# Reading a nanobody interface, swap by swap

The target was a plasmid stabilization protein from Niveispirillum, possibly a single domain of it, and the binder was a 120-residue nanobody. Every structure and binding outcome described here was predicted by computation rather than measured.

Target sequence: MASYEFSALAEEDALDIWCHIAADRPLAADRMLSRIHQAATRCAAFPGLGRRRLELSDDARVLPVDSYLLIYHAVPTGIIIDRILHAARDIDTEFSE

Starting nanobody: QVQLQESGGGLVQAGGSLRLSCAASGRTDSPFLMAWFRQTPGKEREFVAAIQWSTGKTLYADSVKGRLTISRGNAKNTVSLQMNVLKPDDTAVYYCAATFVEGPGTTLYWGQGTQVTVSS

Backbone model:
């Protein structure tokens, strides 16, 4: 059964995202976190779902989730989520077009 | 099912201290994060502090930095909020919150709240 795991940096990214939104809208913060986990579940089931990003590494893939980018790579048991970055702050997003 | 129970609230003089606790029951797994919010009548709930369970990383609202400290408790799925140098403006109902991974997503659970009253 395919699974996903957050790297330490991705865990911190998720906390930062949650707290940024929760300052004003706690329910919206949880819904965003839930969408991130849902996307991770889909990528674990279908690792090729995200686009390859040669600029990052040979095995890095990126899937957009609202205004965030889920950056991950495949492993034998599923995927590892490497980072969760805001699309407007990621210079590589402009080059991945 | 999942229930969050706050404790430790009460009446304290300005400059004093209180320690709040919250325990999440009804789960055997750890939460993704636990947090404290507070609410005064007529206002929306205000974020106070959060702690990520796996890393121990903490984040605080600017209004409480340096005075309030969130930490994991010794008991399973327990969080504490150490409150120092309390001001009358800290008077509020304090709510514990926890986010658990459930199925493909997450669910946010809330406690019933504990009253903190800071008198001058």
């Amino acid at each position: 059964m395919a699974s996903y795991e957050f790297s330490a940096l991705a865990e911190e990214d998720a906390l930062d995202i949650w707290c940024h939104i929760a300052a004003d809208r706690p329910l919206a913060a949880d819904r965003m976190l839930s969408r991130i986990h849902q996307a991770a579940t889909r990528c674990a089931a279908f690792p090729g779902l995200g686009r390859r990003r040669l600029e990052l590494s040979d095995d890095a893939r990126v899937l957009p989730v609202d205004s965030y980018l889920l950056i991950y790579h495949a492993v034998p048991t599923g995927i590892i989520i490497d980072r969760i970055l805001h699309a407007a702050r990621d210079i590589d997003t402009e080059f991945s077009e | 099912q999942v229930q969050l129970q706050e404790s430790g609230g009460g009446l304290v003089q300005a400059g004093g201290s209180l320690r709040l606790s919250c325990a999440a029951s009804g789960r055997t797994d750890s939460p993704f994060l636990m947090a404290w919010f507070r609410q005064t009548p007529g206002k929306e709930r205000e974020f106070v502090a959060a702690i990520q369970w796996s890393t121990g990383k903490t984040l605080y609202a600017d209004s409480v930095k340096g005075r309030l400290t969130i930490s994991r408790g010794n008991a399973k799925n327990t969080v504490s909020l150490q409150m120092n140098v309390l001001k009358p403006d800290d008077t509020a109902v304090y709510y514990c919150a926890a986010t658990f991974v459930e199925g493909p997503g997450t669910t946010l659970y809330w406690g019933q709240g504990t009253q903190v009253t800071v008198s001058s």

Residues are numbered sequentially along each chain, without an antibody numbering scheme. Both chains have a Leu33.

The starting design lay across a largely helical surface. Binder Leu33 and Ala35 in CDR1, with framework Phe37 and Phe47, surrounded target Trp18, while binder Phe32 rested against target Phe6, Ala14, Leu33 and His37. CDR2 faced target Glu11, Glu12, Leu15 and Asp16, and CDR3 ran along target Asp30 to Thr41. This design was the first lead.

## Variant 1: Leu33Ala, Thr99Ala, Thr107Tyr

Binder Leu33 lay against target Trp18. In CDR3, Thr99 hydrogen-bonded to target Asp30 and touched target Leu33, while Thr107 only grazed Asp30.

Computationally, this variant bound far less well than the current lead, and it could not be placed reliably. The alanines probably cost both hydrophobic contact and a hydrogen bond, though no swap was isolated.

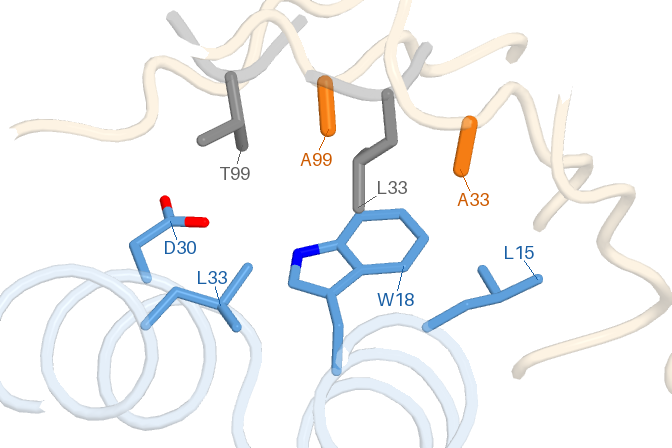
Thr99Ala and Leu33Ala near target Trp18 and Asp30, with old side chains in gray, new ones in orange and target residues in blue. These views use one predicted model apiece and draw its polar contacts as dashes; some don't hold up in repeat predictions, and the text doesn't count them.

## Variant 2: Leu33Ser, Thr99Lys, Leu108Val

Binder Leu33 and Thr99 were swapped along with CDR3 Leu108, which leaned on target Asp30 and hydrogen-bonded to it through the backbone.

The variant was predicted to bind much less tightly than the current lead, with no dependable pose. Serine offers little surface to a tryptophan, and lysine may have been too long despite the opposite charge on Asp30.

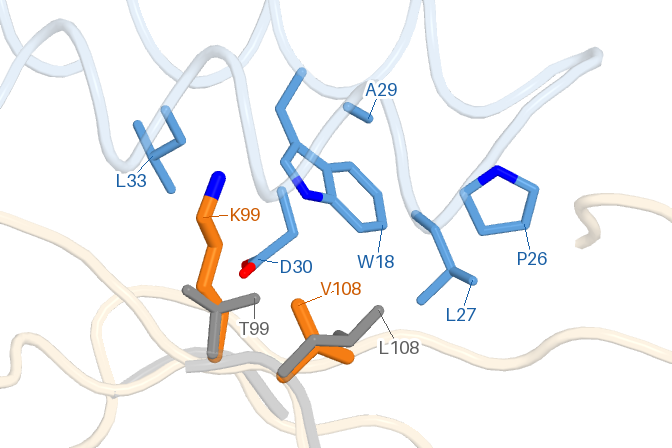
Leu108Val and Thr99Lys, laid onto the earlier design's pose, near target Trp18, Pro26 and Asp30.

## Variant 3: Gln52Phe, Pro104Arg, Thr106Ser

In CDR2, Gln52 hydrogen-bonded to the backbone of target Glu11 and touched Leu15. In CDR3, Pro104 met target Gln38 and Thr41, while Thr106 hydrogen-bonded to the target backbone at Asp30 and Ser34.

The computed outcome for binding was a decline, and the pose was uncertain. Phenylalanine lacks glutamine's hydrogen-bonding amide, and replacing proline may have loosened the loop.

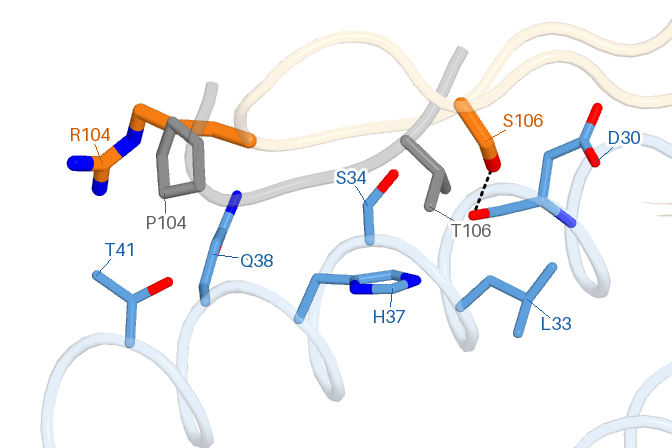
Thr106Ser and Pro104Arg near target Ser34, His37, Gln38 and Thr41.

## Variant 4: Leu33Gly, Thr106Asp, Leu108Ile

These swaps altered binder Leu33 beside target Trp18, and binder Thr106 and Leu108 beside target Asp30.

Introducing them lowered predicted binding sharply and left no convincing placement. Glycine removed a side chain from beside the tryptophan, and the new aspartate may have repelled Asp30.

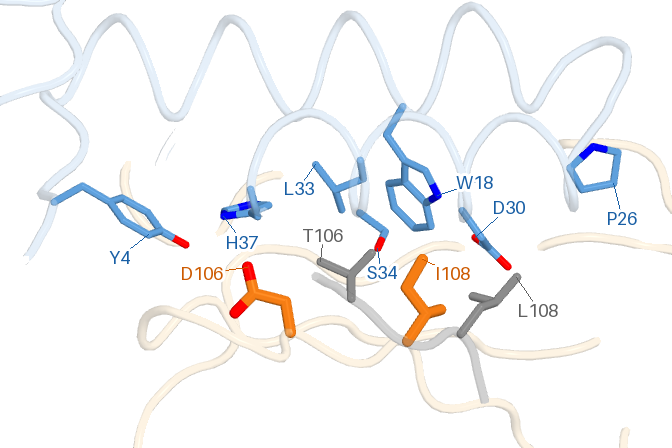
Thr106Asp and Leu108Ile near target Trp18, Asp30 and Ser34.

## Variant 5: Lys57Arg, Gly105Tyr

CDR2 Lys57 lay against target Glu12 and Leu15 and formed a salt bridge with Asp16. CDR3 Gly105 merely brushed target Ser34, His37 and Gln38.

As a result of these swaps, modelled affinity was gained, and the variant became the current lead. Arg57 kept lysine's contacts and added a hydrogen bond to the backbone of target Glu12. Tyr105 made only glancing contact, and binder Pro104 left target Thr41. Arginine's broader hydrogen-bonding group plausibly suited this acidic patch, but the tyrosine may also have contributed.

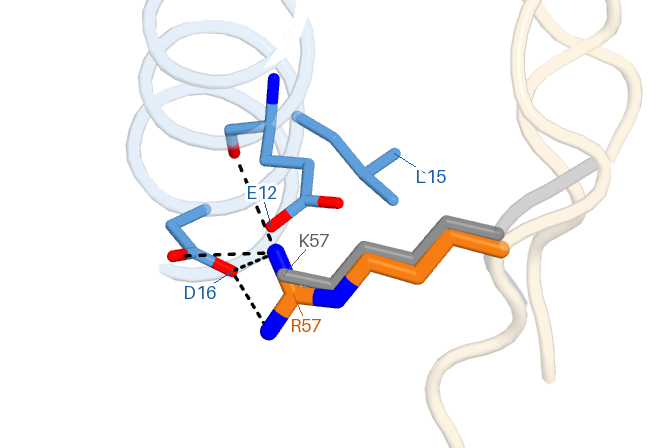
Lys57Arg beside target Glu12, Leu15 and Asp16.

## Variant 6: Arg57Phe, Pro104Thr, Leu108Glu

Binder Arg57 paired with target Asp16, Pro104 touched target Gln38, and Leu108 covered target Pro26 and Asp30.

In the calculations, this variant compared very unfavorably with the current lead and found no clear pose. Phenylalanine could offer Asp16 no polar partner, and glutamate would bring like charge toward Asp30; either might have mattered.

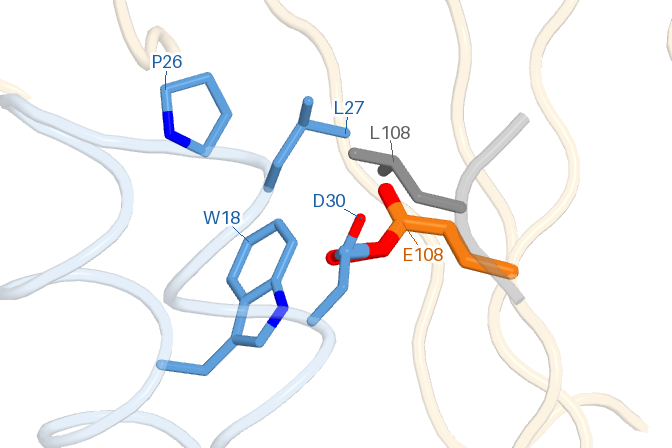
Leu108Glu near target Trp18, Pro26 and Asp30.

## Variant 7: Leu33Met

This swap changed only the CDR1 leucine that lay against target Trp18.

The variant was expected to bind far less tightly than the current lead. Met33 still touched Trp18 and also reached target Leu15, so the contacts did not explain the loss. Leucine's branched, less flexible shape may simply have fitted better.

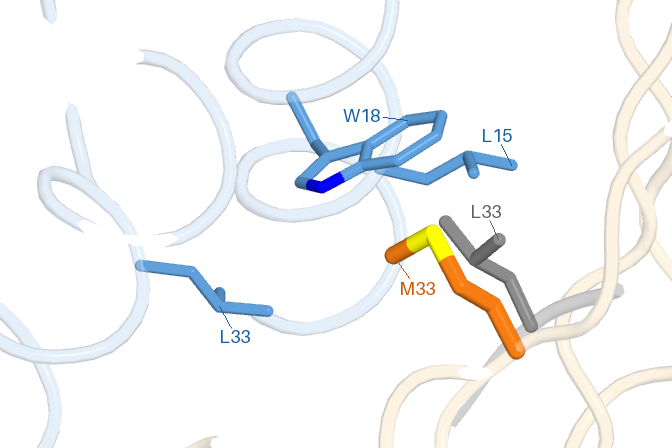
Leu33Met beside target Leu15, Trp18 and Leu33.

## Variant 8: Thr55Val, Tyr105Phe

CDR2 Thr55 skimmed target Glu11, and CDR3 Tyr105 skimmed target Ser34 and Gln38.

The predicted outcome was a steep decline in binding. Both new residues kept those faint contacts. Binder Gln52 and Arg57 traded hydrogen bonds to the target backbone for interactions with the side chains of Glu11 and Glu12, respectively. Each swap removed a hydroxyl, but the contacts gave no clear reason for so large a loss.

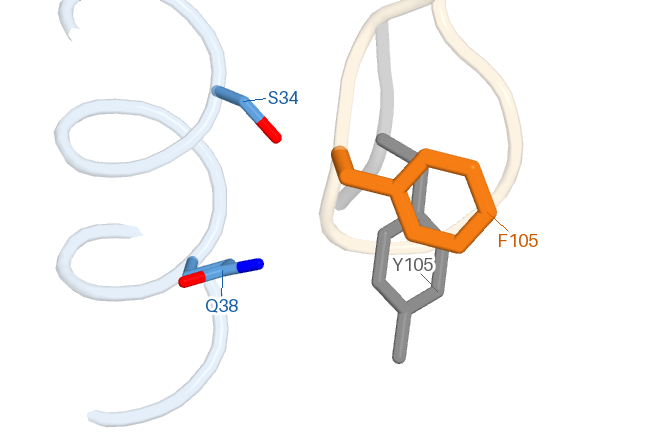
Tyr105Phe near target Ser34 and Gln38.

## Variant 9: Thr99His

Binder Thr99 sat against target Asp30 and hydrogen-bonded to it.

Introducing histidine greatly lowered computed binding, and no trustworthy pose emerged. Here position 99 was changed alone. Histidine can donate a hydrogen bond, so its bulk or geometry was the likelier problem.

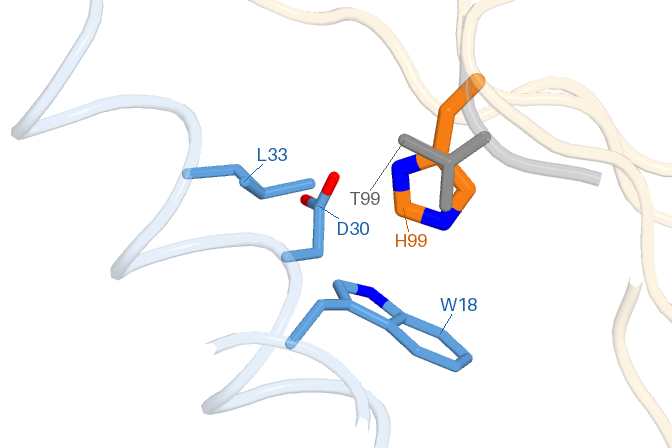
Thr99His near target Trp18, Asp30 and Leu33.

## Variant 10: Leu59Ile, Thr99Lys, Thr106Leu

CDR2 Leu59 rested on target Leu15 and Cys19, while binder Thr99 and Thr106 both hydrogen-bonded to target Asp30.

With these swaps, much predicted affinity was lost, and the placement became unreliable. Replacing both small hydroxyl side chains with larger ones probably disrupted the fit around Asp30, though the isoleucine's part was unknown.

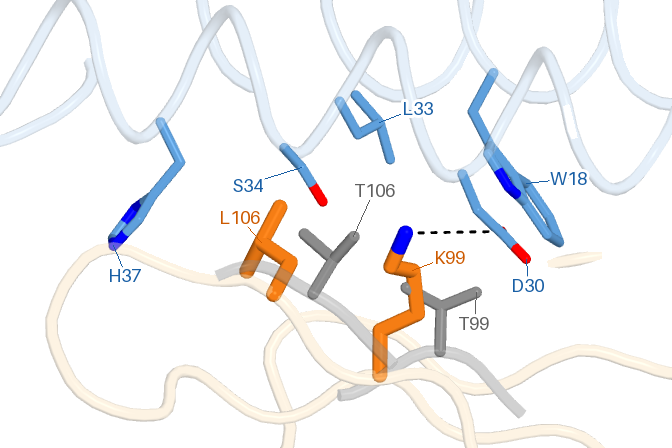
Thr106Leu and Thr99Lys near target Asp30, Leu33 and Ser34.

## Variant 11: Phe32Ile, Leu33Tyr, Ser54Arg

Binder Phe32 touched target Ala14 and Leu33, binder Leu33 met target Trp18, and CDR2 Ser54 hydrogen-bonded to target Glu11.

Computationally, the variant bound far more poorly than the current lead, without a well-defined pose. Shrinking one CDR1 side chain while enlarging its neighbor may have spoiled the hydrophobic fit, and arginine may have overshot Glu11.

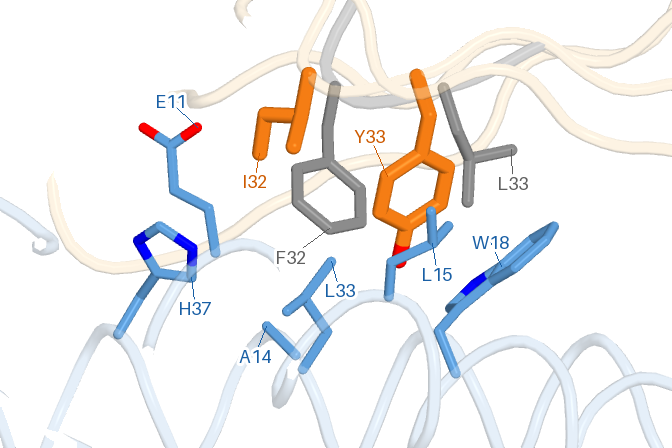
Leu33Tyr and Phe32Ile near target Ala14, Trp18 and Leu33.

## Variant 12: Ser54Asp, Thr55Pro, Thr99Gln

Binder Ser54 hydrogen-bonded to target Glu11, with Thr55 just in reach of it, and binder Thr99 bonded to target Asp30.

This variant was modelled as binding much less tightly than the current lead, and its position was unresolved. Possible causes were repulsion between aspartate and Glu11, a loop strained by proline, and crowding by glutamine.

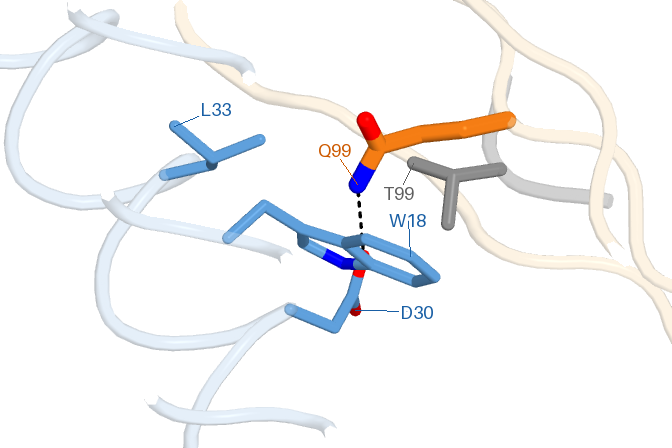
Thr99Gln near target Trp18, Asp30 and Leu33.

## Variant 13: Gly103Ser, Leu108Glu

CDR3 Gly103 made a backbone hydrogen bond to target Tyr4, and binder Leu108 lay over target Pro26 and Asp30.

The computed outcome was a large drop in binding, with no credible pose. As in variant 6, glutamate near Asp30 was suspect, although the loop may also have needed glycine's flexibility.

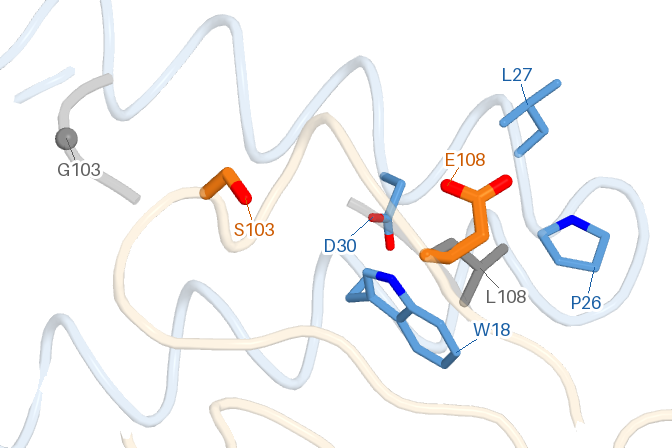
Leu108Glu and Gly103Ser, laid onto the earlier design's pose, with target Trp18, Pro26 and Asp30.

## Variant 14: Gln52Trp, Thr99Lys

Binder Gln52 contacted target Glu11 and Leu15, and binder Thr99 hydrogen-bonded to target Asp30.

Introducing this pair cut predicted binding severely and left the pose in doubt. Both replacements were larger and may have crowded the interface, but neither was tested alone.

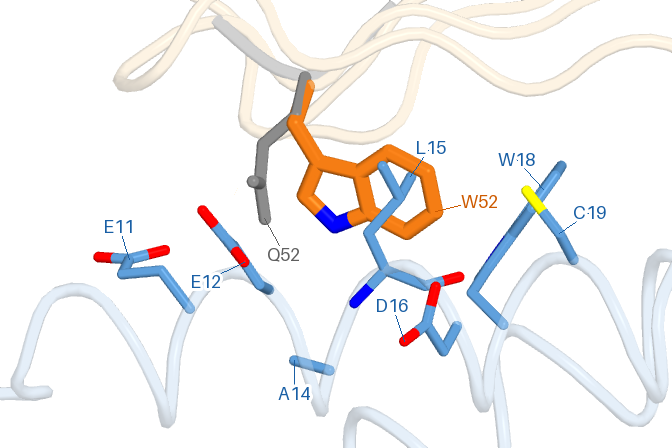
Gln52Trp near target Glu11, Ala14 and Leu15.

## Variant 15: Leu59Arg

Binder Leu59 rested on target Leu15 and Cys19, at the edge of the acidic patch.

As a result of this swap, predicted affinity rose, and the variant became the current lead. Arg59 kept both contacts and added salt bridges to target Glu12 and Asp16. Binder Arg57 gave up Leu15, Asp16 and its hydrogen bond to the Glu12 backbone, forming a salt bridge with Glu12 instead. Arginine probably suited position 59 because its hydrocarbon stem could stand in for leucine while its charged tip reached the acids.

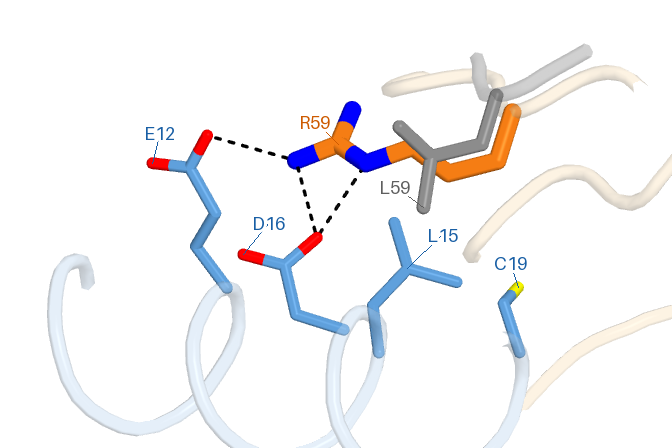
Leu59Arg beside target Glu12, Leu15, Asp16 and Cys19.

## Variant 16: Arg57Tyr, Thr99Ser, Thr107Arg

Binder Arg57 now paired with target Glu12. Binder Thr99 hydrogen-bonded to target Asp30, which Thr107 only grazed.

In the model, this variant bound favorably compared with the current lead and replaced it. Tyr57 lay along target Glu12, Leu15 and Asp16, hydrogen-bonding to Asp16. Ser99 kept the bond to Asp30, and Arg107 remained peripheral. Binder Phe32, Leu33 and Thr55 gained contact with target His37, Leu15 and Ala8, respectively, while Arg59 lost its bridge to Glu12 and Gln52 its bond to the Glu11 backbone.

With Arg59 supplying charge, position 57 may have been free to use a ring, and tyrosine offered the hydroxyl that phenylalanine lacked in variant 6. Still, the credit could not be divided among the swaps.

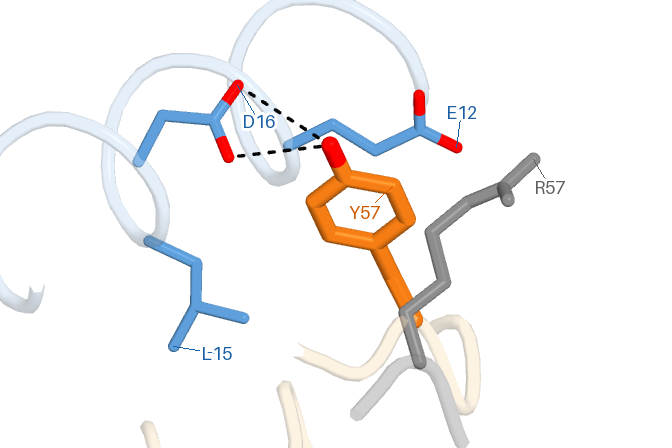
Arg57Tyr beside target Glu12, Leu15 and Asp16.

## Variant 17: Thr55Asn, Ser99Ala

Binder Thr55 touched target Ala8, and binder Ser99 hydrogen-bonded to target Asp30.

The variant was predicted to bind far less tightly than the current lead. Asn55 left Ala8 and hydrogen-bonded to target Glu11, whose backbone binder Gln52 also regained. Ala99 scarcely reached Asp30. Binder Phe32 lost target Ala14, and binder Leu33 and Tyr57 lost target Leu15. The missing hydroxyl at 99 was a plausible cause, but the asparagine could also have disturbed the packing.

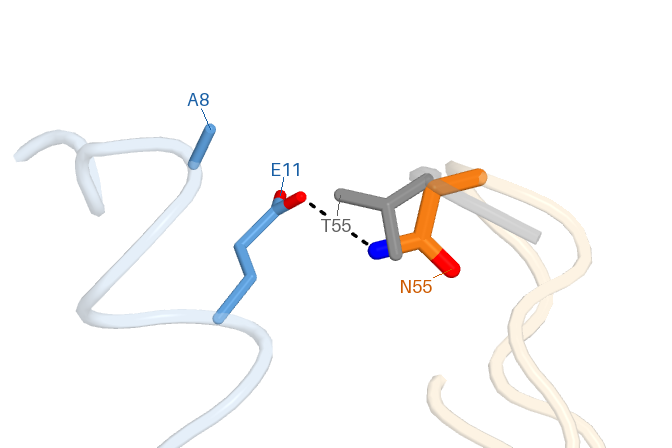
Thr55Asn near target Ala8 and Glu11.

## What this target wants from a binder

The best design was variant 16, predicted to bind far better than the start and with a confidently modelled interface. It differed from the start by Lys57Tyr, Leu59Arg, Thr99Ser, Gly105Tyr and Thr107Arg.

Final nanobody: QVQLQESGGGLVQAGGSLRLSCAASGRTDSPFLMAWFRQTPGKEREFVAAIQWSTGYTRYADSVKGRLTISRGNAKNTVSLQMNVLKPDDTAVYYCAASFVEGPYTRLYWGQGTQVTVSS

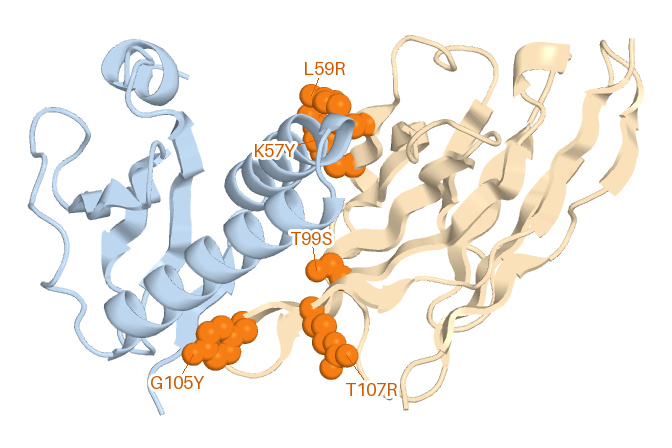
The final complex, with the target in pale blue, the binder in pale orange and the side chains that differ from the start as orange spheres.

The predictions favored a closely fitted hydrophobic center, with binder Leu33, Ala35, Phe37 and Phe47 around target Trp18 and binder Phe32 alongside. Even methionine was a poor substitute at 33. The framework contacts, including binder Trp110 on target Pro26, were never varied.

Against the target's acidic patch, they favored arginine at binder position 59 and, at 57, a side chain able both to pack and to donate a hydrogen bond. Binder Gln52 and Ser54 supplied polar partners for target Glu11.

Around target Asp30, they favored a small hydroxyl side chain at binder position 99, with Thr106 and Leu108 retained. Binder Pro104 and Tyr105 met target Gln38 in the best design, while the value of Arg107 remained unclear.

The predictions argued against bulk at binder positions 52 and 99, acidic residues facing target Glu11 or Asp30, and removing hydroxyls from the binder's interface. Most of these warnings came from combined swaps, so they are less certain than the isolated results for Leu33Met, Thr99His and Leu59Arg.